# Designing an antibody Fv against ribosomal protein S13

The target is S13, a protein of the 30S ribosomal subunit, from Burkholderiales; the sequence here may cover just one domain. The site is a surface of helices and adjoining loops.

Target sequence: MSMAATTKVVSDRELEIAFLGTNFGGADHRKLIEIGVLKKAAGHHCGHTLTRIMIGLKLIGTRGNVLKRGRELLGAAYHELMLNGG

Starting Fv: VH: EVQLVESGGGLVKPGGSLRLSCAASGFDDDYLYMHWVRQTPEKRLEWVATINILIDATYFPDSVKGRFTISRDNAKNSLYLQMNSLRAEDTAVYYCARSFDTDDHPAFVGLDVWGQGTTVTVSS VL: DIVMTQTPLSLSVTPGQPASISCKSSQRLVDDKDYNTLNWYLQKPGQSPQLLIYYASKRFSGVPDRFSGSGSGTDFTLKISRVEAEDVGVYYCMQYVKAPLTFGGGTKVEIK

All structures and outcomes below come from a structural model, so they are plausible predictions that have not been checked by measurement. Binder residues are marked VH or VL, and numbering is sequential along each chain. Each mutant is built on, and compared with, the best design so far. Initially that is the starting Fv, which has no reliable placement on the target.

## Across the CDR loops

Pairing VH D104Y in CDR-H3 with VL D31L in CDR-L1 is predicted to be deleterious. Both replacements trade a carboxylate for a more hydrophobic group. Neither parent nor mutant docks convincingly, so contacts cannot explain the result, and the pair is dropped.

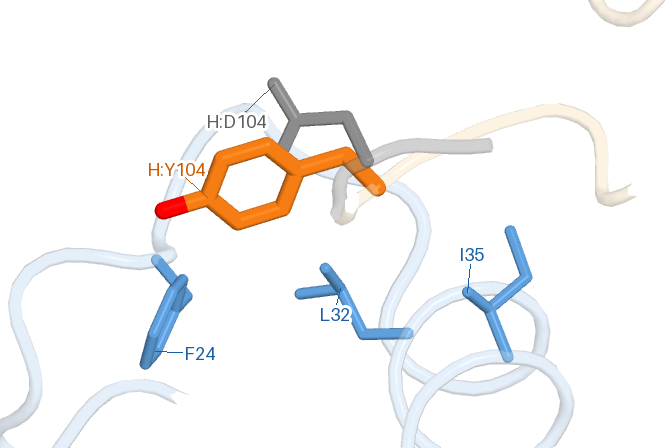
VH D104Y near target F24, L32 and I35, with the old binder laid onto the new pose (old side chain gray, new one orange, target residues blue). In every panel, a dashed line is a polar contact in that particular model; the discussion ignores those that don't recur across predictions.

With VH D101F, predicted binding is reduced. This exchanges a CDR-H3 acid for an aromatic ring, but the binding geometry is uncertain before and after, leaving the cause open. The aspartate stays.

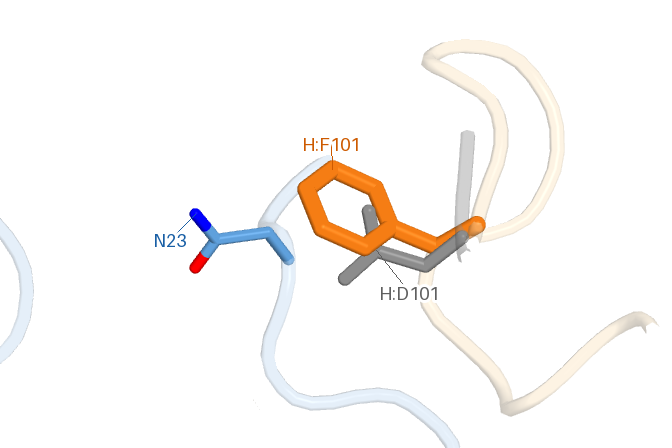
VH D101F near target N23, with the old binder superimposed on the new pose.

When VH Y33W in CDR-H1 is combined with VL V97G in CDR-L3, the modelled interaction gets weaker. One enlarges a ring and the other removes a side chain. There is no dependable complex to interpret, and neither replacement can be blamed alone. Both are discarded.

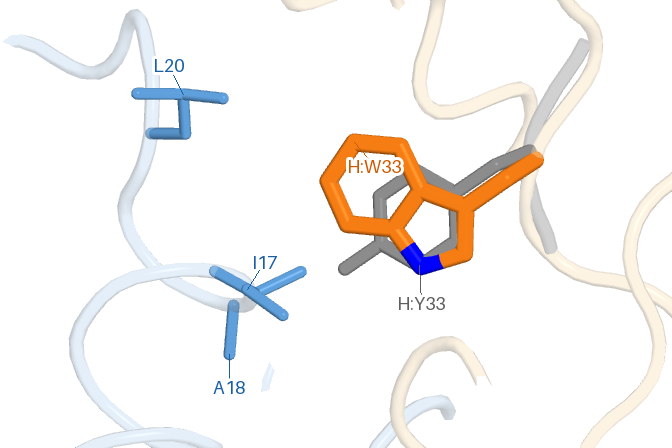
VH Y33W with target I17, A18 and L20.

VH Y33F is predicted to be neutral, and tyrosine is retained. Phenylalanine keeps the ring without the hydroxyl, but with the Fv still unplaced, this says little about the hydroxyl's value in a formed interface.

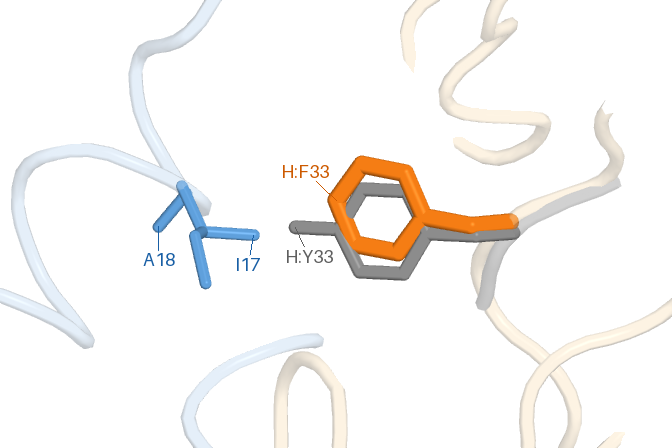
VH Y33F beside target I17 and A18.

For VH L54W in CDR-H2 together with VH H105V in CDR-H3, predicted affinity decreases. The first adds bulk and the second replaces a polar ring with a small branched group. No credible arrangement of the complex emerges to explain the loss, and neither is kept.

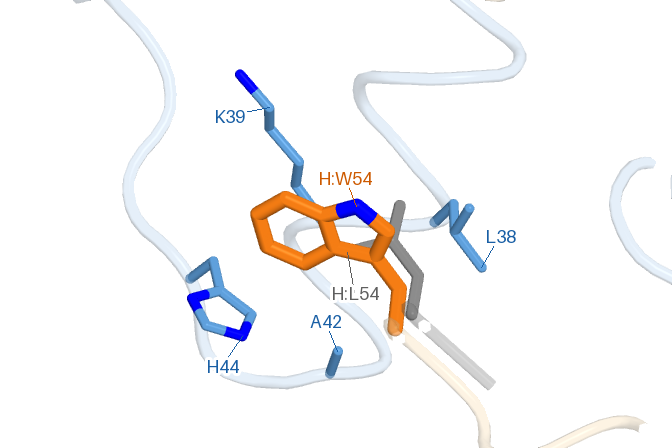
VH L54W near target L38, K39, A42 and H44, with the old binder laid onto the new pose.

VH D103Q, which swaps a CDR-H3 acid for an uncharged amide, leaves predicted binding essentially unchanged. Neither version offers trustworthy contacts, and the starting Fv remains the best design so far.

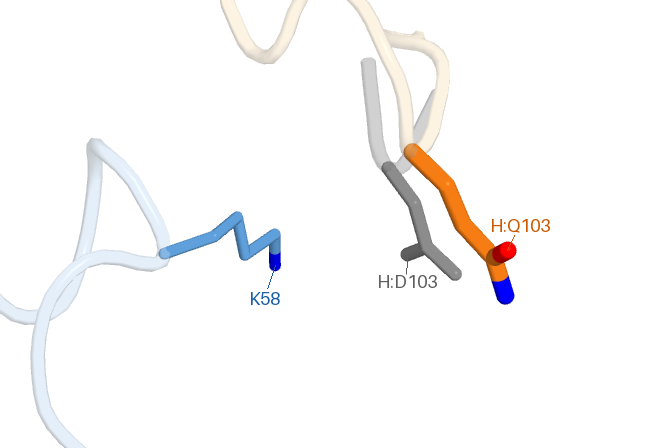
VH D103Q with target K58.

## CDR-L3, CDR-L1 and CDR-H2

VL Y96I in CDR-L3 is predicted to be beneficial and is carried forward. The Fv now takes a defined position, in which VL I96 lies against target R13 and hydrogen-bonds to it through the binder's backbone. That bond needs no particular side chain, so the smaller residue may simply let the loop approach the arginine.

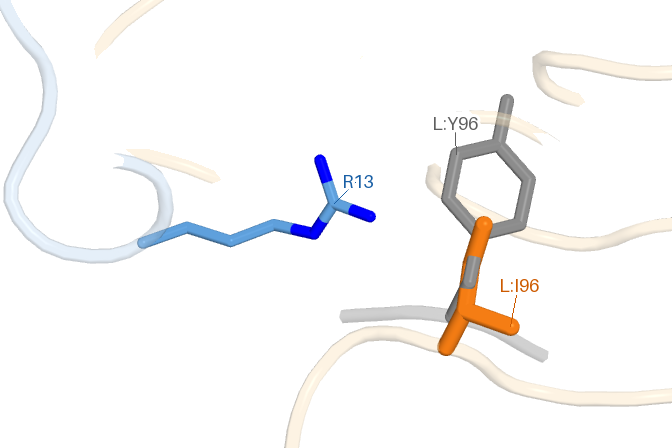
VL Y96I next to target R13.

Combining VH L54T with VL D32Y makes the modelled interaction much weaker, and both are rejected. Beforehand, VH L54 touches target R52 and I55, and its backbone bonds to R52. VL D32 nestles among target T7, S11 and D12, with hydrogen bonds to target K8 and the D12 backbone, despite the two acids being close. The mutant no longer docks reliably. Tyrosine may be too bulky there, or threonine too short to replace leucine; the pair does not separate these possibilities.

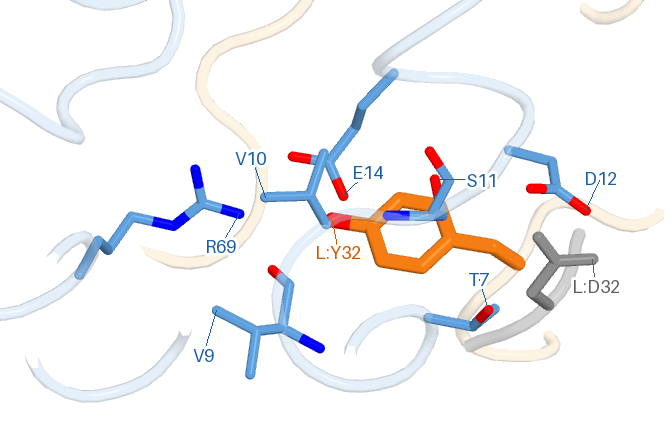
VL D32Y among target T7, V9, V10, S11, D12, E14 and R69, with the mutant laid onto the earlier design's pose.

After the charge reversal VL K33E, predicted affinity decreases sharply. The lysine forms a salt bridge with target E14, bonds to the backbone of target V9 and rests on target K8 and S11. With glutamate, the Fv loses its defined placement. An acid might seem to suit nearby target R69, but losing the salt bridge and facing E14 with a like charge probably matters more. Lysine stays.

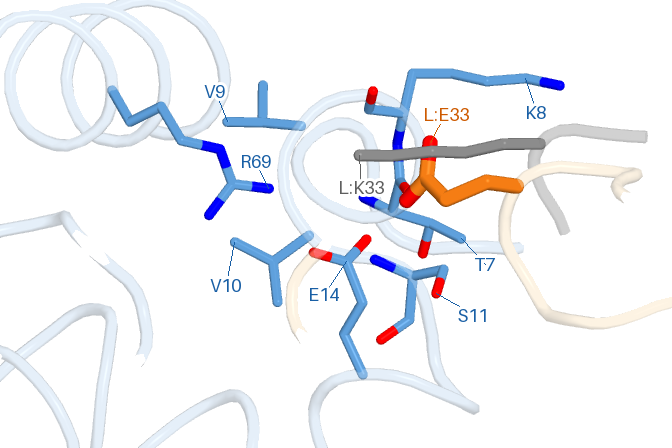
VL K33E with target T7, K8, V9, V10, S11, E14 and R69, the mutant superimposed on the earlier design's pose.

With VL V97F, predicted binding is greatly improved, making this the best design so far. Valine only grazes target R13 and E16, whereas phenylalanine packs against R13 and adds a hydrogen bond from its own backbone. An aromatic face suits arginine's flat, charged group, which plausibly explains the gain. Elsewhere, VL A99 reaches target L20, while VL I96 gives up its packing with target R13 and VH L54 its packing with target R52.

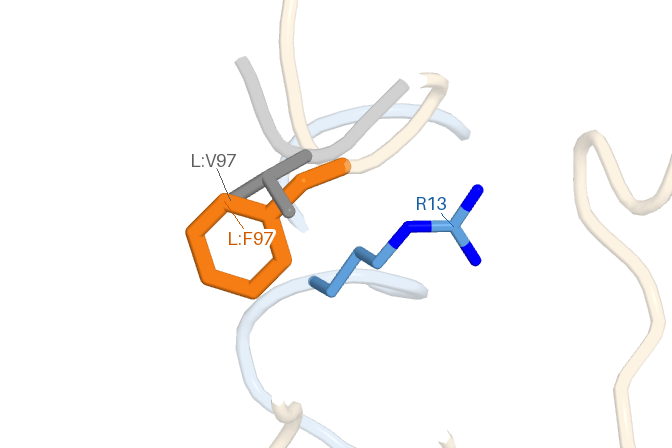
VL V97F beside target R13.

## CDR-H1 and the surrounding loops

VH L32Y is predicted to be deleterious and is set aside. Both side chains touch target G56, so the larger ring gains no new partner, and the backbone bond from VL F97 to target R13 disappears. The extra bulk may shift the Fv enough to disturb its light-chain contacts.

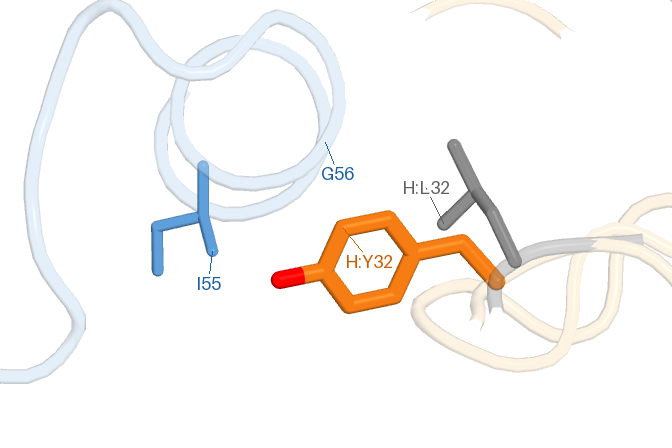
VH L32Y near target I55 and G56.

In the VH Y33K mutant, the modelled interaction gets far weaker. Tyrosine covers target I17 and hydrogen-bonds to its backbone, while lysine hardly reaches it. A flexible, charged chain is probably a poor substitute on this hydrophobic patch. VH L54 regains packing with target R52, but VH L32 leaves target G56 and VL F97 loses its bond to target R13. Tyrosine is retained.

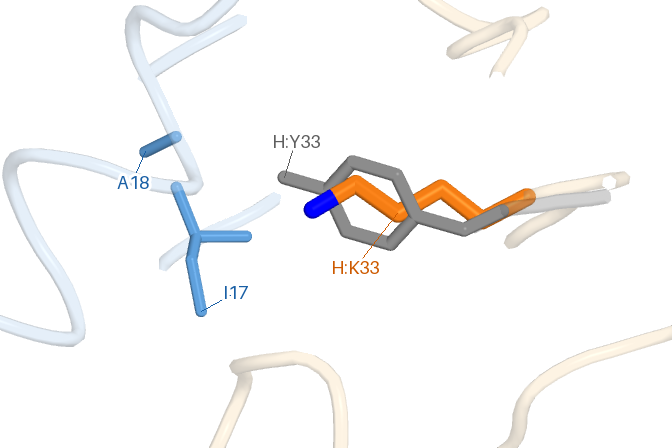
VH Y33K with target I17 and A18.

When VH L32Q and VL T37W are introduced together, predicted affinity increases, and both join the best design so far. Glutamine keeps the contact with target G56 and adds a hydrogen bond to its backbone, a natural role for an amide. Tryptophan, like threonine before it, lies against target R13, but offers a broader surface. VL D32 also picks up target M3, while contacts from VH H105 to target E14 and from VL D31 to target R13 are lost. Either replacement, or both, could account for the improvement.

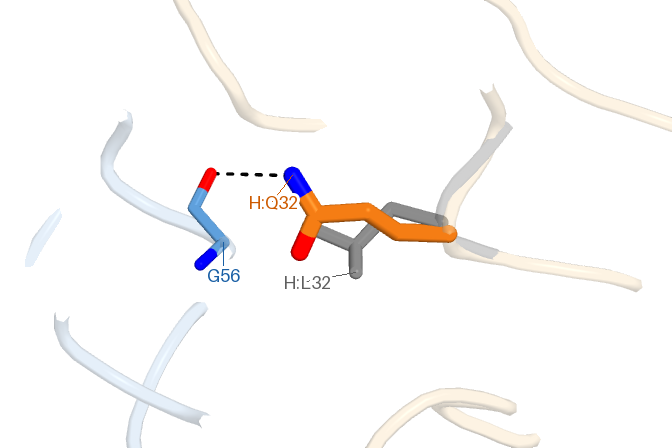
VH L32Q next to target G56.

## Aromatic residues in CDR-H3 and CDR-H2

VH F108D reduces predicted binding, so phenylalanine stays. The backbone bond to target R13 survives, but both this residue and VH A107 lose contact with target I17, suggesting that hydrophobic cover of the isoleucine matters. The VH Q32 bond to target G56 and the VL D32 contact with target M3 also vanish. Added packing of VH H105 with target E14 and VL D31 with target S11 does not compensate.

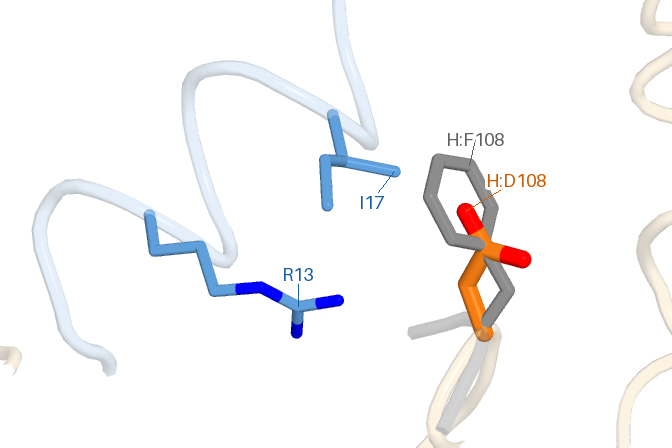
VH F108D with target R13 and I17.

VH Y59F is predicted to be neutral and is not adopted. Either ring rests on target L20, so the hydroxyl appears dispensable. VL A99 loses its own contact with that leucine at no evident cost.

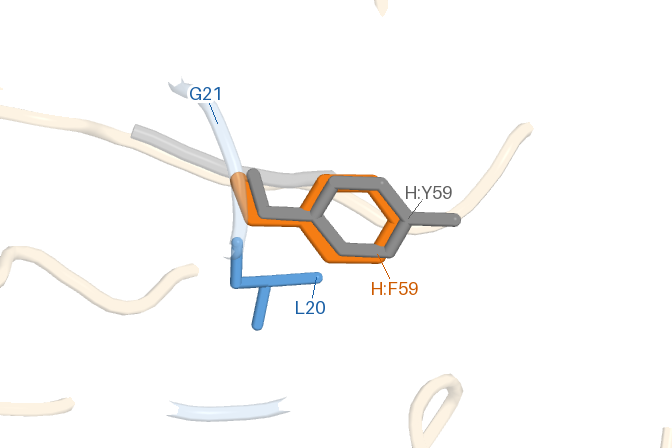
VH Y59F beside target L20 and G21.

## The whole interface

The best design overall carries VH L32Q with VL T37W, Y96I and V97F. Its predicted binding is far better than that of the starting Fv, although confidence in the modelled interface is only moderate.

Final Fv: VH: EVQLVESGGGLVKPGGSLRLSCAASGFDDDYQYMHWVRQTPEKRLEWVATINILIDATYFPDSVKGRFTISRDNAKNSLYLQMNSLRAEDTAVYYCARSFDTDDHPAFVGLDVWGQGTTVTVSS VL: DIVMTQTPLSLSVTPGQPASISCKSSQRLVDDKDYNWLNWYLQKPGQSPQLLIYYASKRFSGVPDRFSGSGSGTDFTLKISRVEAEDVGVYYCMQIFKAPLTFGGGTKVEIK

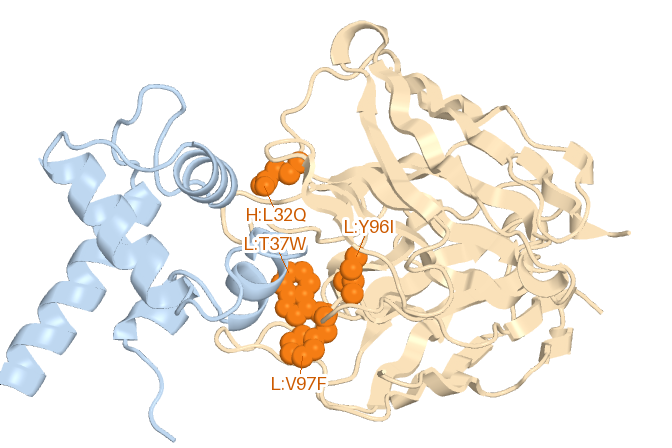
The final complex, with the target pale blue, the binder pale orange and side chains that differ from the start as orange spheres.

The predictions favor surrounding target R13 with aromatic side chains at VL 97 and, less certainly, VL 37. Isoleucine is preferred to tyrosine at VL 96, and the backbones of VL I96, VL F97 and VH F108 all bond to that arginine. The target's hydrophobic residues appear to want rings: VH Y33 and VH F108 on I17, and tyrosine or phenylalanine at VH 59 on L20.

Around this core, the model favors a lysine at VL 33 for target E14 and accommodates an amide at VH 32 for the backbone of target G56. VH D101 and VH D103 form salt bridges with target K58, though neither was varied in a well-placed complex. The changes to avoid are charged residues against target I17, an acid at VL 33, tyrosine at VH 32, and the combination of VH L54T with VL D32Y.